Interviewer: The target is an unannotated protein from an Actinomycetales bacterium.

Target sequence: MAKAYEISVWKPHVGKRADFMKNWDEIAKIFKEIGVSDIKILEGVAGKDVGHIVIIQTFKNLTDNGKINDAIGENAKVKAWMKKHAKDDFATMISHDLYADA

Starting binder: MKKISSWGLFFLRKFLLNILLRLIDSSSDEEIQKAVSERLKNMNGEMASELRLSEPVIVTVNGRRFRLSKDLKVERID

Predicted complex (target, then binder):
Amino acid sequence: MAKAYEISVWKPHVGKRADFMKNWDEIAKIFKEIGVSDIKILEGVAGKDVGHIVIIQTFKNLTDNGKINDAIGENAKVKAWMKKHAKDDFATMISHDLYADA
Amino acid sequence: MKKISSWGLFFLRKFLLNILLRLIDSSSDEEIQKAVSERLKNMNGEMASELRLSEPVIVTVNGRRFRLSKDLKVERID
Repeated sequence: MAKAYEISVWKPHVGKRADFMKNWDEIAKIFKEIGVSDIKILEGVAGKDVGHIVIIQTFKNLTDNGKINDAIGENAKVKAWMKKHAKDDFATMISHDLYADA
Repeated sequence: MKKISSWGLFFLRKFLLNILLRLIDSSSDEEIQKAVSERLKNMNGEMASELRLSEPVIVTVNGRRFRLSKDLKVERID
């Protein structure tokens, strides 16, 4: 079955890039503990996403994406993290979409 | 009522895409709405019960379009 990828593109607010990256460093560890196969954090260097942060979550396939997202939605560490960071305003999410290997 | 944060929107979209992908061809609009509502309650009680979107969220799944309204109601729009 084809690998699946959740890709989100974010625009950090002025002066908040480091705070935003710290947010992702923390939640990425929790996601990997739950079973997300890989998480890459990219910075746009040329093209339409210059200055944006691109997050790529990799899953074994779309079924795995569904199972892990169900687990994320019930996970106590995720719930606590969300409650702690509910007021954080460090970036605007431009897009968030799901892909699979063609 | 609180405006949804970027993190709230991230998790909302994460779960909405997953729910629609699984249910779009097998479930009524009412069943889809119930699944979305249940996931939002489970995600974060304070966040789910007090949040409003600043604008509707539109997603496309399997060539069909859905709107999540500002009051978090899901409707088919194609």

Designer: Every structure and outcome here is predicted, with no binding measurements involved.

Interviewer: The first swap is L21I, in the binder's first helix, where Leu21 rests against target Leu62. Is less affinity predicted than for the starting design?

Designer: No, about the same, so the start remains the incumbent, our best design so far. Ile21 only grazes target Leu98, suggesting that the Leu62 contact contributes little.

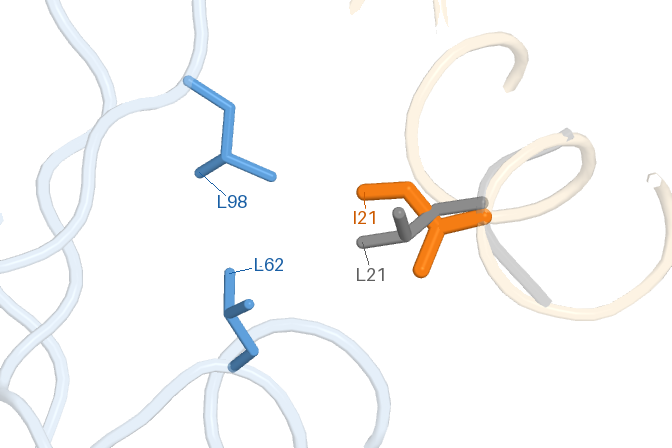
L21I near target Leu62 and Leu98, with the old side chain gray, the new one orange and target residues blue. Here and below, any dashes link polar atoms that lie close in one sampled model; the description keeps to bonds found in a majority of the models.

Interviewer: In the same helix, Ile24 has no steady target contact. I need a binder at least as good as the incumbent. Does I24M clear that bar?

Designer: Yes, it is predicted to surpass it, and becomes the incumbent. Met24 makes no steady contact either. Binder Ser5 gains a hydrogen bond to the target's Ala86 backbone, but any link to the swap is unclear.

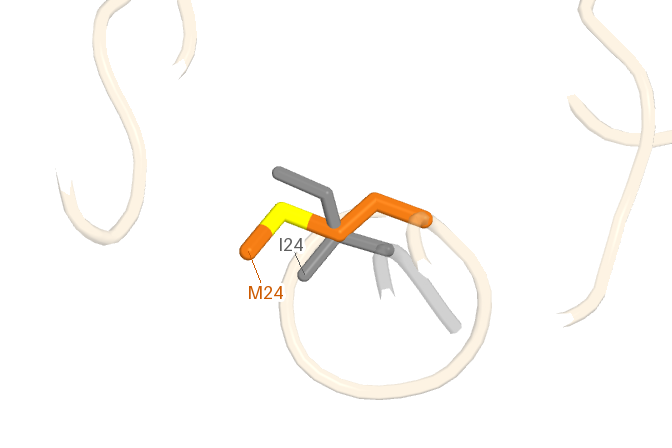
I24M, with no target residue close enough to draw.

Interviewer: Next come F11Y, K14R and F15S together. Phe11 packs against target Phe31, Val78 and Met82, and Phe15 against Gly73. Lys14 forms a salt bridge with target Glu6, hydrogen bonds to Gln57 and Asn69, and several packing contacts. Does predicted binding improve?

Designer: No, it declines. Tyr11 touches only the target's Gly73, Arg14 keeps Glu6 and Asn69 but loses the rest, and Ser15 has no steady partner. Lost hydrophobic packing is a plausible cause, though no single swap can be blamed.

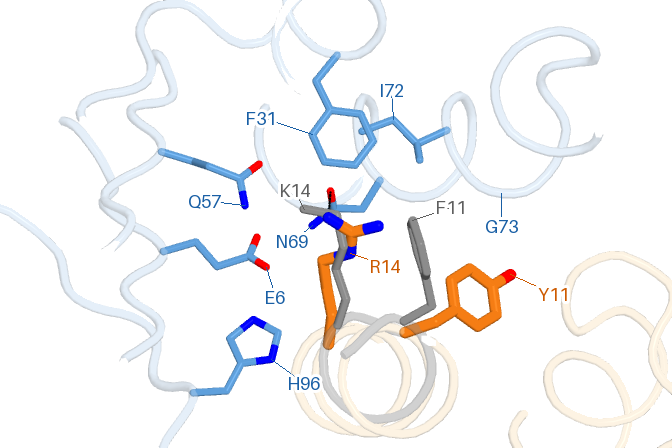
K14R and F11Y, with target residues including Glu6, Phe31, Asn69 and Gly73.

Interviewer: Binder Arg13 lies against target Met93 and His96, bonds to the His96 backbone and pairs with Asp97. Would R13N likely compromise the hold?

Designer: Yes, the modelled hold weakens, so Arg13 stays. Asn13 hydrogen-bonds to target His96 but loses Met93 and Asp97. It may be too short to cover this strand well.

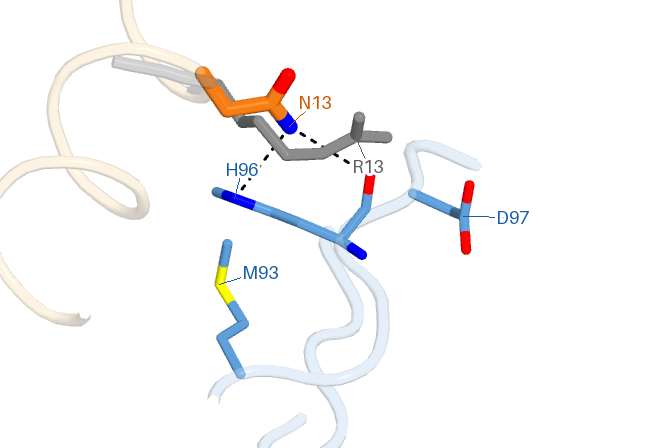
R13N beside target Met93, His96 and Asp97.

Interviewer: Binder Phe10 sits among target Trp10, Trp24, Phe31, Met93 and His96. Does F10Y retain less predicted affinity?

Designer: No, about the same, and the incumbent stands. Tyr10 keeps all that packing and adds a hydrogen bond to target Gln57. That bond may merely repay the cost of taking the hydroxyl out of water.

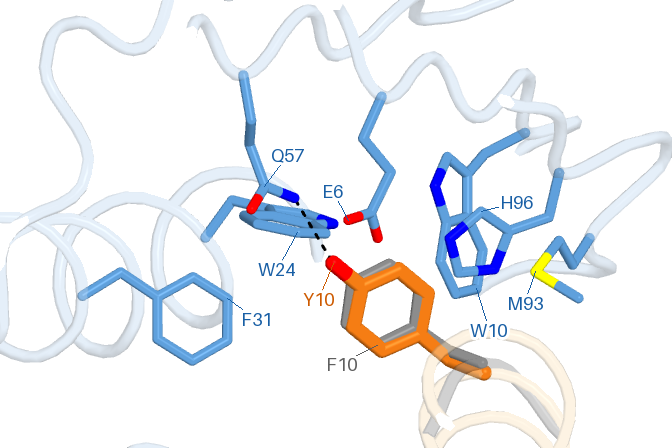
F10Y among target Trp10, Trp24, Phe31, Gln57, Met93 and His96.

Interviewer: In the binder's second helix, Arg39 pairs with target Asp70 and touches Gly73. Is R39Y at least as good as the incumbent?

Designer: Yes, it roughly matches it in the prediction, without replacing it. Tyr39 has no steady contact, while binder Asn18 picks up a hydrogen bond to target Asp70. This salt bridge seems dispensable.

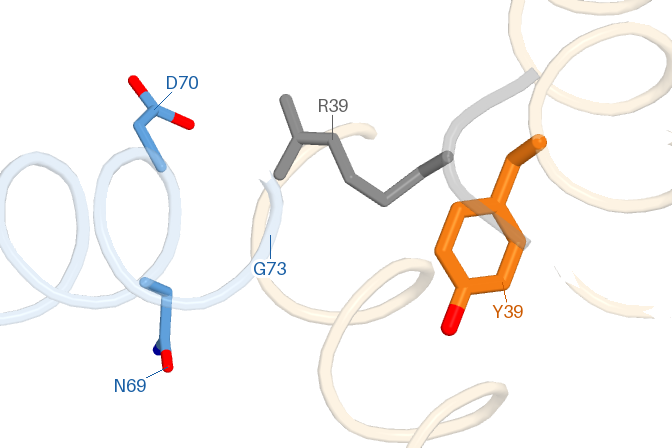
R39Y near target Asn69, Asp70 and Gly73.

Interviewer: Val57, in the binder's first strand, has no steady target contact. Does V57I improve predicted binding?

Designer: Yes, it improves, and Ile57 is carried forward. The contacts are unchanged and offer no explanation. The extra carbon might help the binder's own packing, but that is a guess.

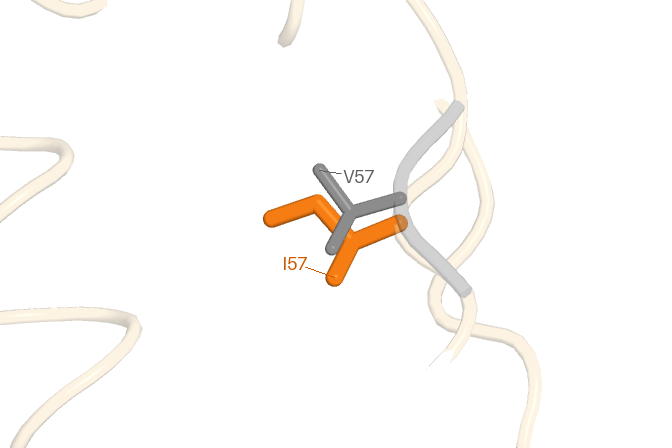
V57I, with no target residue near enough to show.

Interviewer: Now W7I, R13F and K14D. Trp7 packs against target Asn23, Trp24, Ile27, Trp81 and Met82, and hydrogen-bonds to Asn23. Arg13 and Lys14 still pair with target Asp97 and Glu6. Would these swaps compromise the hold?

Designer: Yes, the predicted loss is large, and they are dropped. Ile7 reaches only target Trp81, Phe13 keeps its packing but no polar bonds, and Asp14 puts a negative charge beside Glu6. Lost packing and repulsion could both contribute.

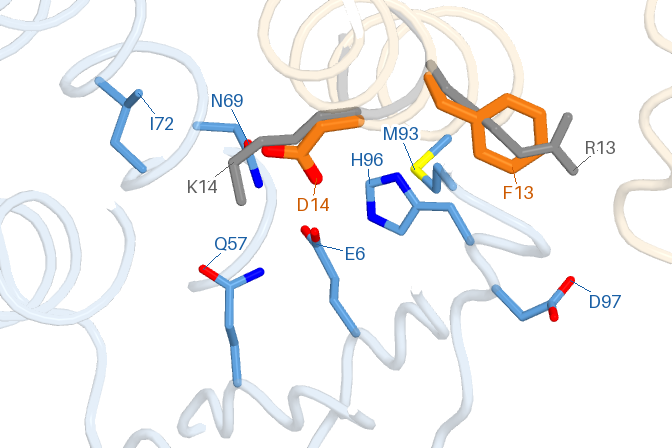
K14D and R13F, with target residues including Glu6, Met93, His96 and Asp97.

Interviewer: The next step combines F10Y, K14I and R22A. Phe10 fills its aromatic pocket, Lys14 bonds to target Glu6, Gln57 and Asn69, and Arg22 pairs with target Asp70. Is less affinity expected?

Designer: No, about the same, so nothing is adopted. Ala22 loses its contact, and Ile14 packs against target Glu6, His96 and Leu98. Tyr10 now hydrogen-bonds to target Glu6 and Gln57, perhaps standing in for the lysine. Neither salt bridge appears essential in this combination.

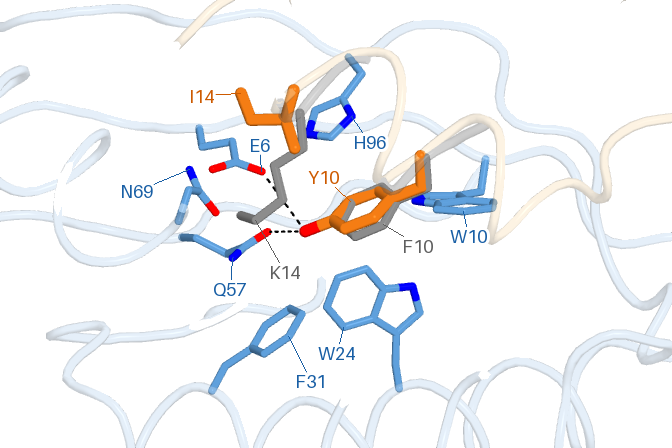
F10Y and K14I, with target residues including Glu6, Phe31, Gln57 and His96.

Interviewer: Met43, in the binder's second helix, packs against target Ile72, Gly73, Val78 and Met82. Does M43D at least equal the incumbent?

Designer: No, it is predicted to fall short. Asp43 merely brushes target Lys79. A short, charged side chain probably suits this greasy patch poorly.

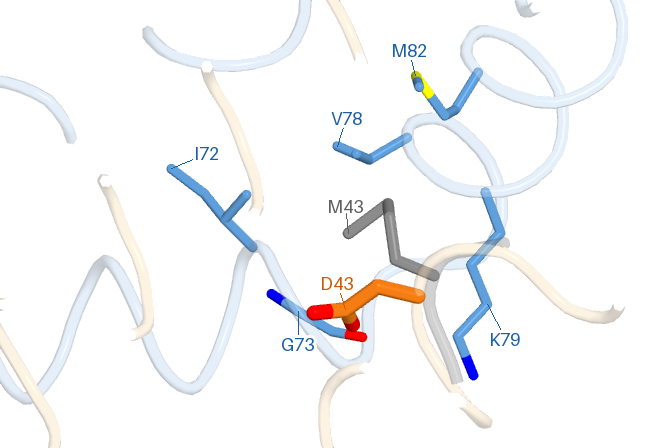
M43D near target Ile72, Gly73, Val78, Lys79 and Met82.

Interviewer: And M43K, replacing the same methionine on that patch? Is predicted binding better than the incumbent's?

Designer: No, it declines, so Met43 stays. Lys43 touches only target Gly73. With both charges faring worse, the likely need is for hydrophobic packing.

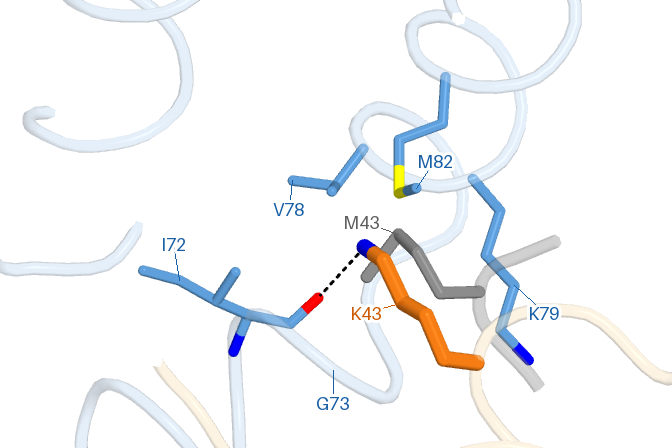
M43K near target Ile72, Gly73, Val78, Lys79 and Met82.

Interviewer: Consider L9F, F10L and R22Q. Leu9 touches target Met93, Phe10 occupies its pocket, and Arg22 pairs with target Asp70. Would the hold likely suffer?

Designer: Yes, severely in the prediction, and the incumbent remains. Phe9 still touches target Met93, Gln22 has no steady contact, and Leu10 loses target Phe31 and His96. Since an earlier step tolerated losing Arg22, I suspect the missing ring at position 10, though it is not tested alone.

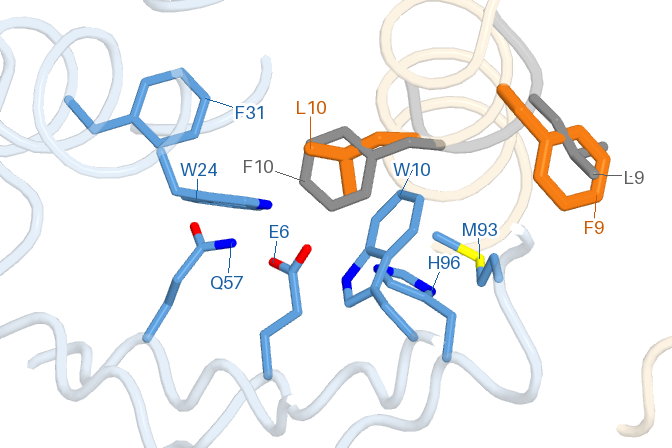
F10L and L9F, with target residues including Trp10, Trp24, Phe31, Met93 and His96.

Interviewer: What about N18R, R22P and N42K? Asn18 skims the target around Gly66 and Asp70, Arg22 pairs with Asp70, and Asn42 grazes target Gly73 and Lys79. Is less affinity predicted?

Designer: Yes, far less, so none is kept. Arg18 pairs with target Asp70, and Lys42 with Glu74, but Lys42 also approaches the like-charged Lys79. Pro22 makes no steady contact and, lacking a backbone amide hydrogen, may distort the binder's first helix. The three effects cannot be separated.

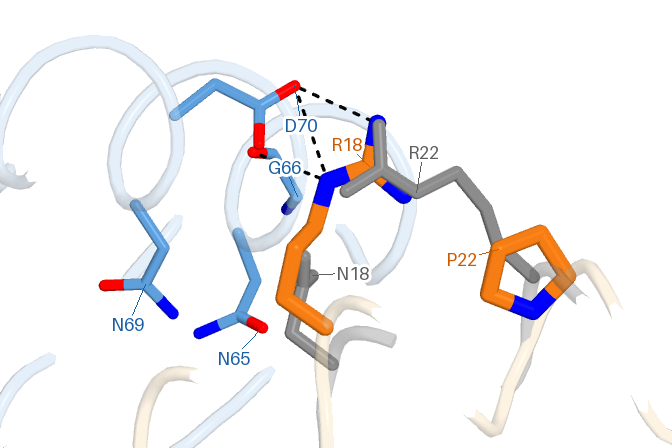
N18R and R22P near target Asn65, Gly66, Asn69 and Asp70.

Interviewer: Then L17H, R39Q and N44F. Leu17 touches target Asp97, Arg39 pairs with Asp70, and Asn44 only just reaches Met82. Does this variant clear the incumbent's bar?

Designer: Yes, it is predicted to surpass it, and all three swaps are carried forward. His17 packs against target His96, Phe44 against Met82, and Gln39 hardly touches Gly73. Binder Arg13 also loses its Asp97 salt bridge and His96 backbone bond. Added ring packing may outweigh the lost polar contacts, but the credit belongs to the set.

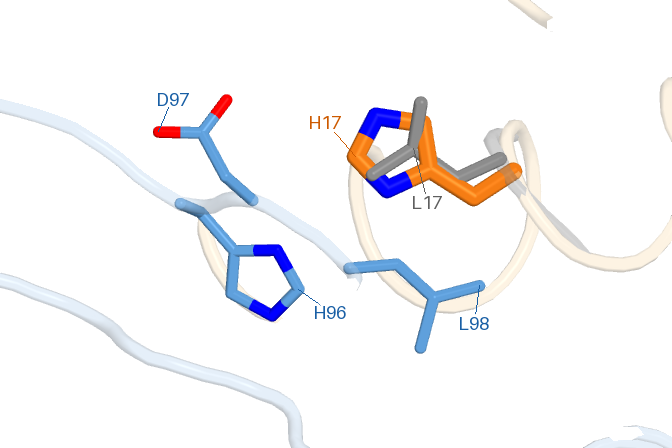
L17H beside target His96, Asp97 and Leu98.

Interviewer: Binder Arg13 now just packs against target Met93 and His96. Does R13E improve predicted binding?

Designer: No, it is on a par, and Arg13 stays. Glu13 loses target Met93 but packs against and hydrogen-bonds to His96. Positive charge seems unnecessary here. Asparagine may have fared worse for being shorter, though the incumbent has also changed since then.

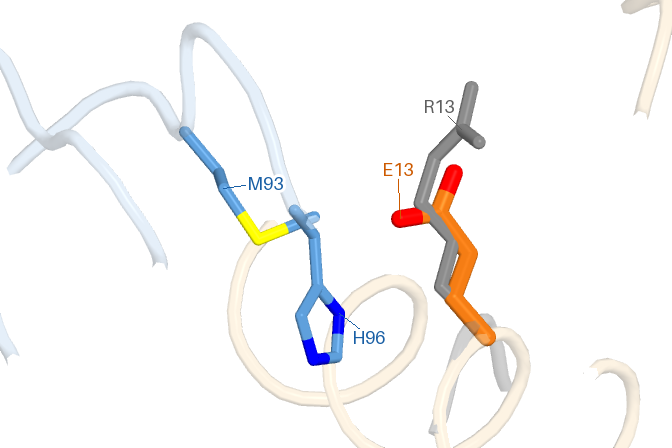
R13E beside target Met93 and His96.

Interviewer: Binder Arg22 still pairs with target Asp70. Would R22K compromise the hold?

Designer: Unlikely; the modelled hold stays about the same, and the incumbent is retained. Lys22 forms the same salt bridge, so either positive side chain seems to serve.

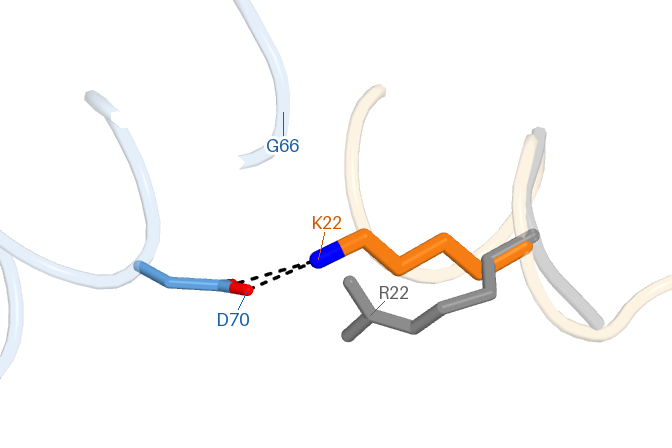
R22K near target Gly66 and Asp70.

Interviewer: Which design is best overall?

Designer: The one carrying L17H, I24M, R39Q, N44F and V57I. It is predicted to bind far better than the start, with a confidently modelled interface.

Final binder: MKKISSWGLFFLRKFLHNILLRLMDSSSDEEIQKAVSEQLKNMFGEMASELRLSEPIIVTVNGRRFRLSKDLKVERID

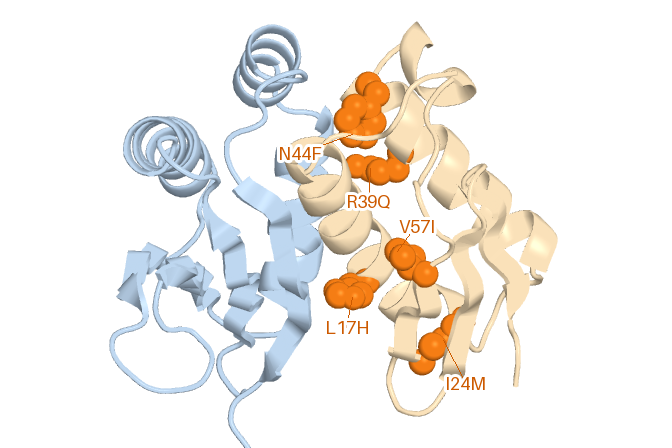
The final complex, with the target pale blue, the binder pale orange and side chains that differ from the start as orange spheres.

Interviewer: What does this target want from a binder?

Designer: The predictions favor large aromatic side chains along the binder's first helix. Trp7 lies against target Trp24, Ile27 and Trp81, Phe10 among Trp10, Trp24 and Phe31, and Phe11 against Phe31, Val78 and Met82. Tyrosine also serves at position 10. Changes at positions 7 and 11 come only in groups, so that evidence is less direct. In the second helix, the predictions favor hydrophobic Met43 against target Val78 and Met82.

Binder Lys14 complements target Glu6, although isoleucine is tolerated in a variant with Tyr10. Position 13 accepts arginine or, in the final background, glutamate, and the salt bridges to target Asp70 look optional. His17, Gln39 and Phe44 are favored as a set, and Met24 and Ile57 help without steady target contact.

The predictions argue against a charge at binder position 43 and asparagine at 13. Less certainly, because the swaps come in groups, they disfavor shrinking the aromatic anchors, placing an acid beside target Glu6, and putting proline in the first helix.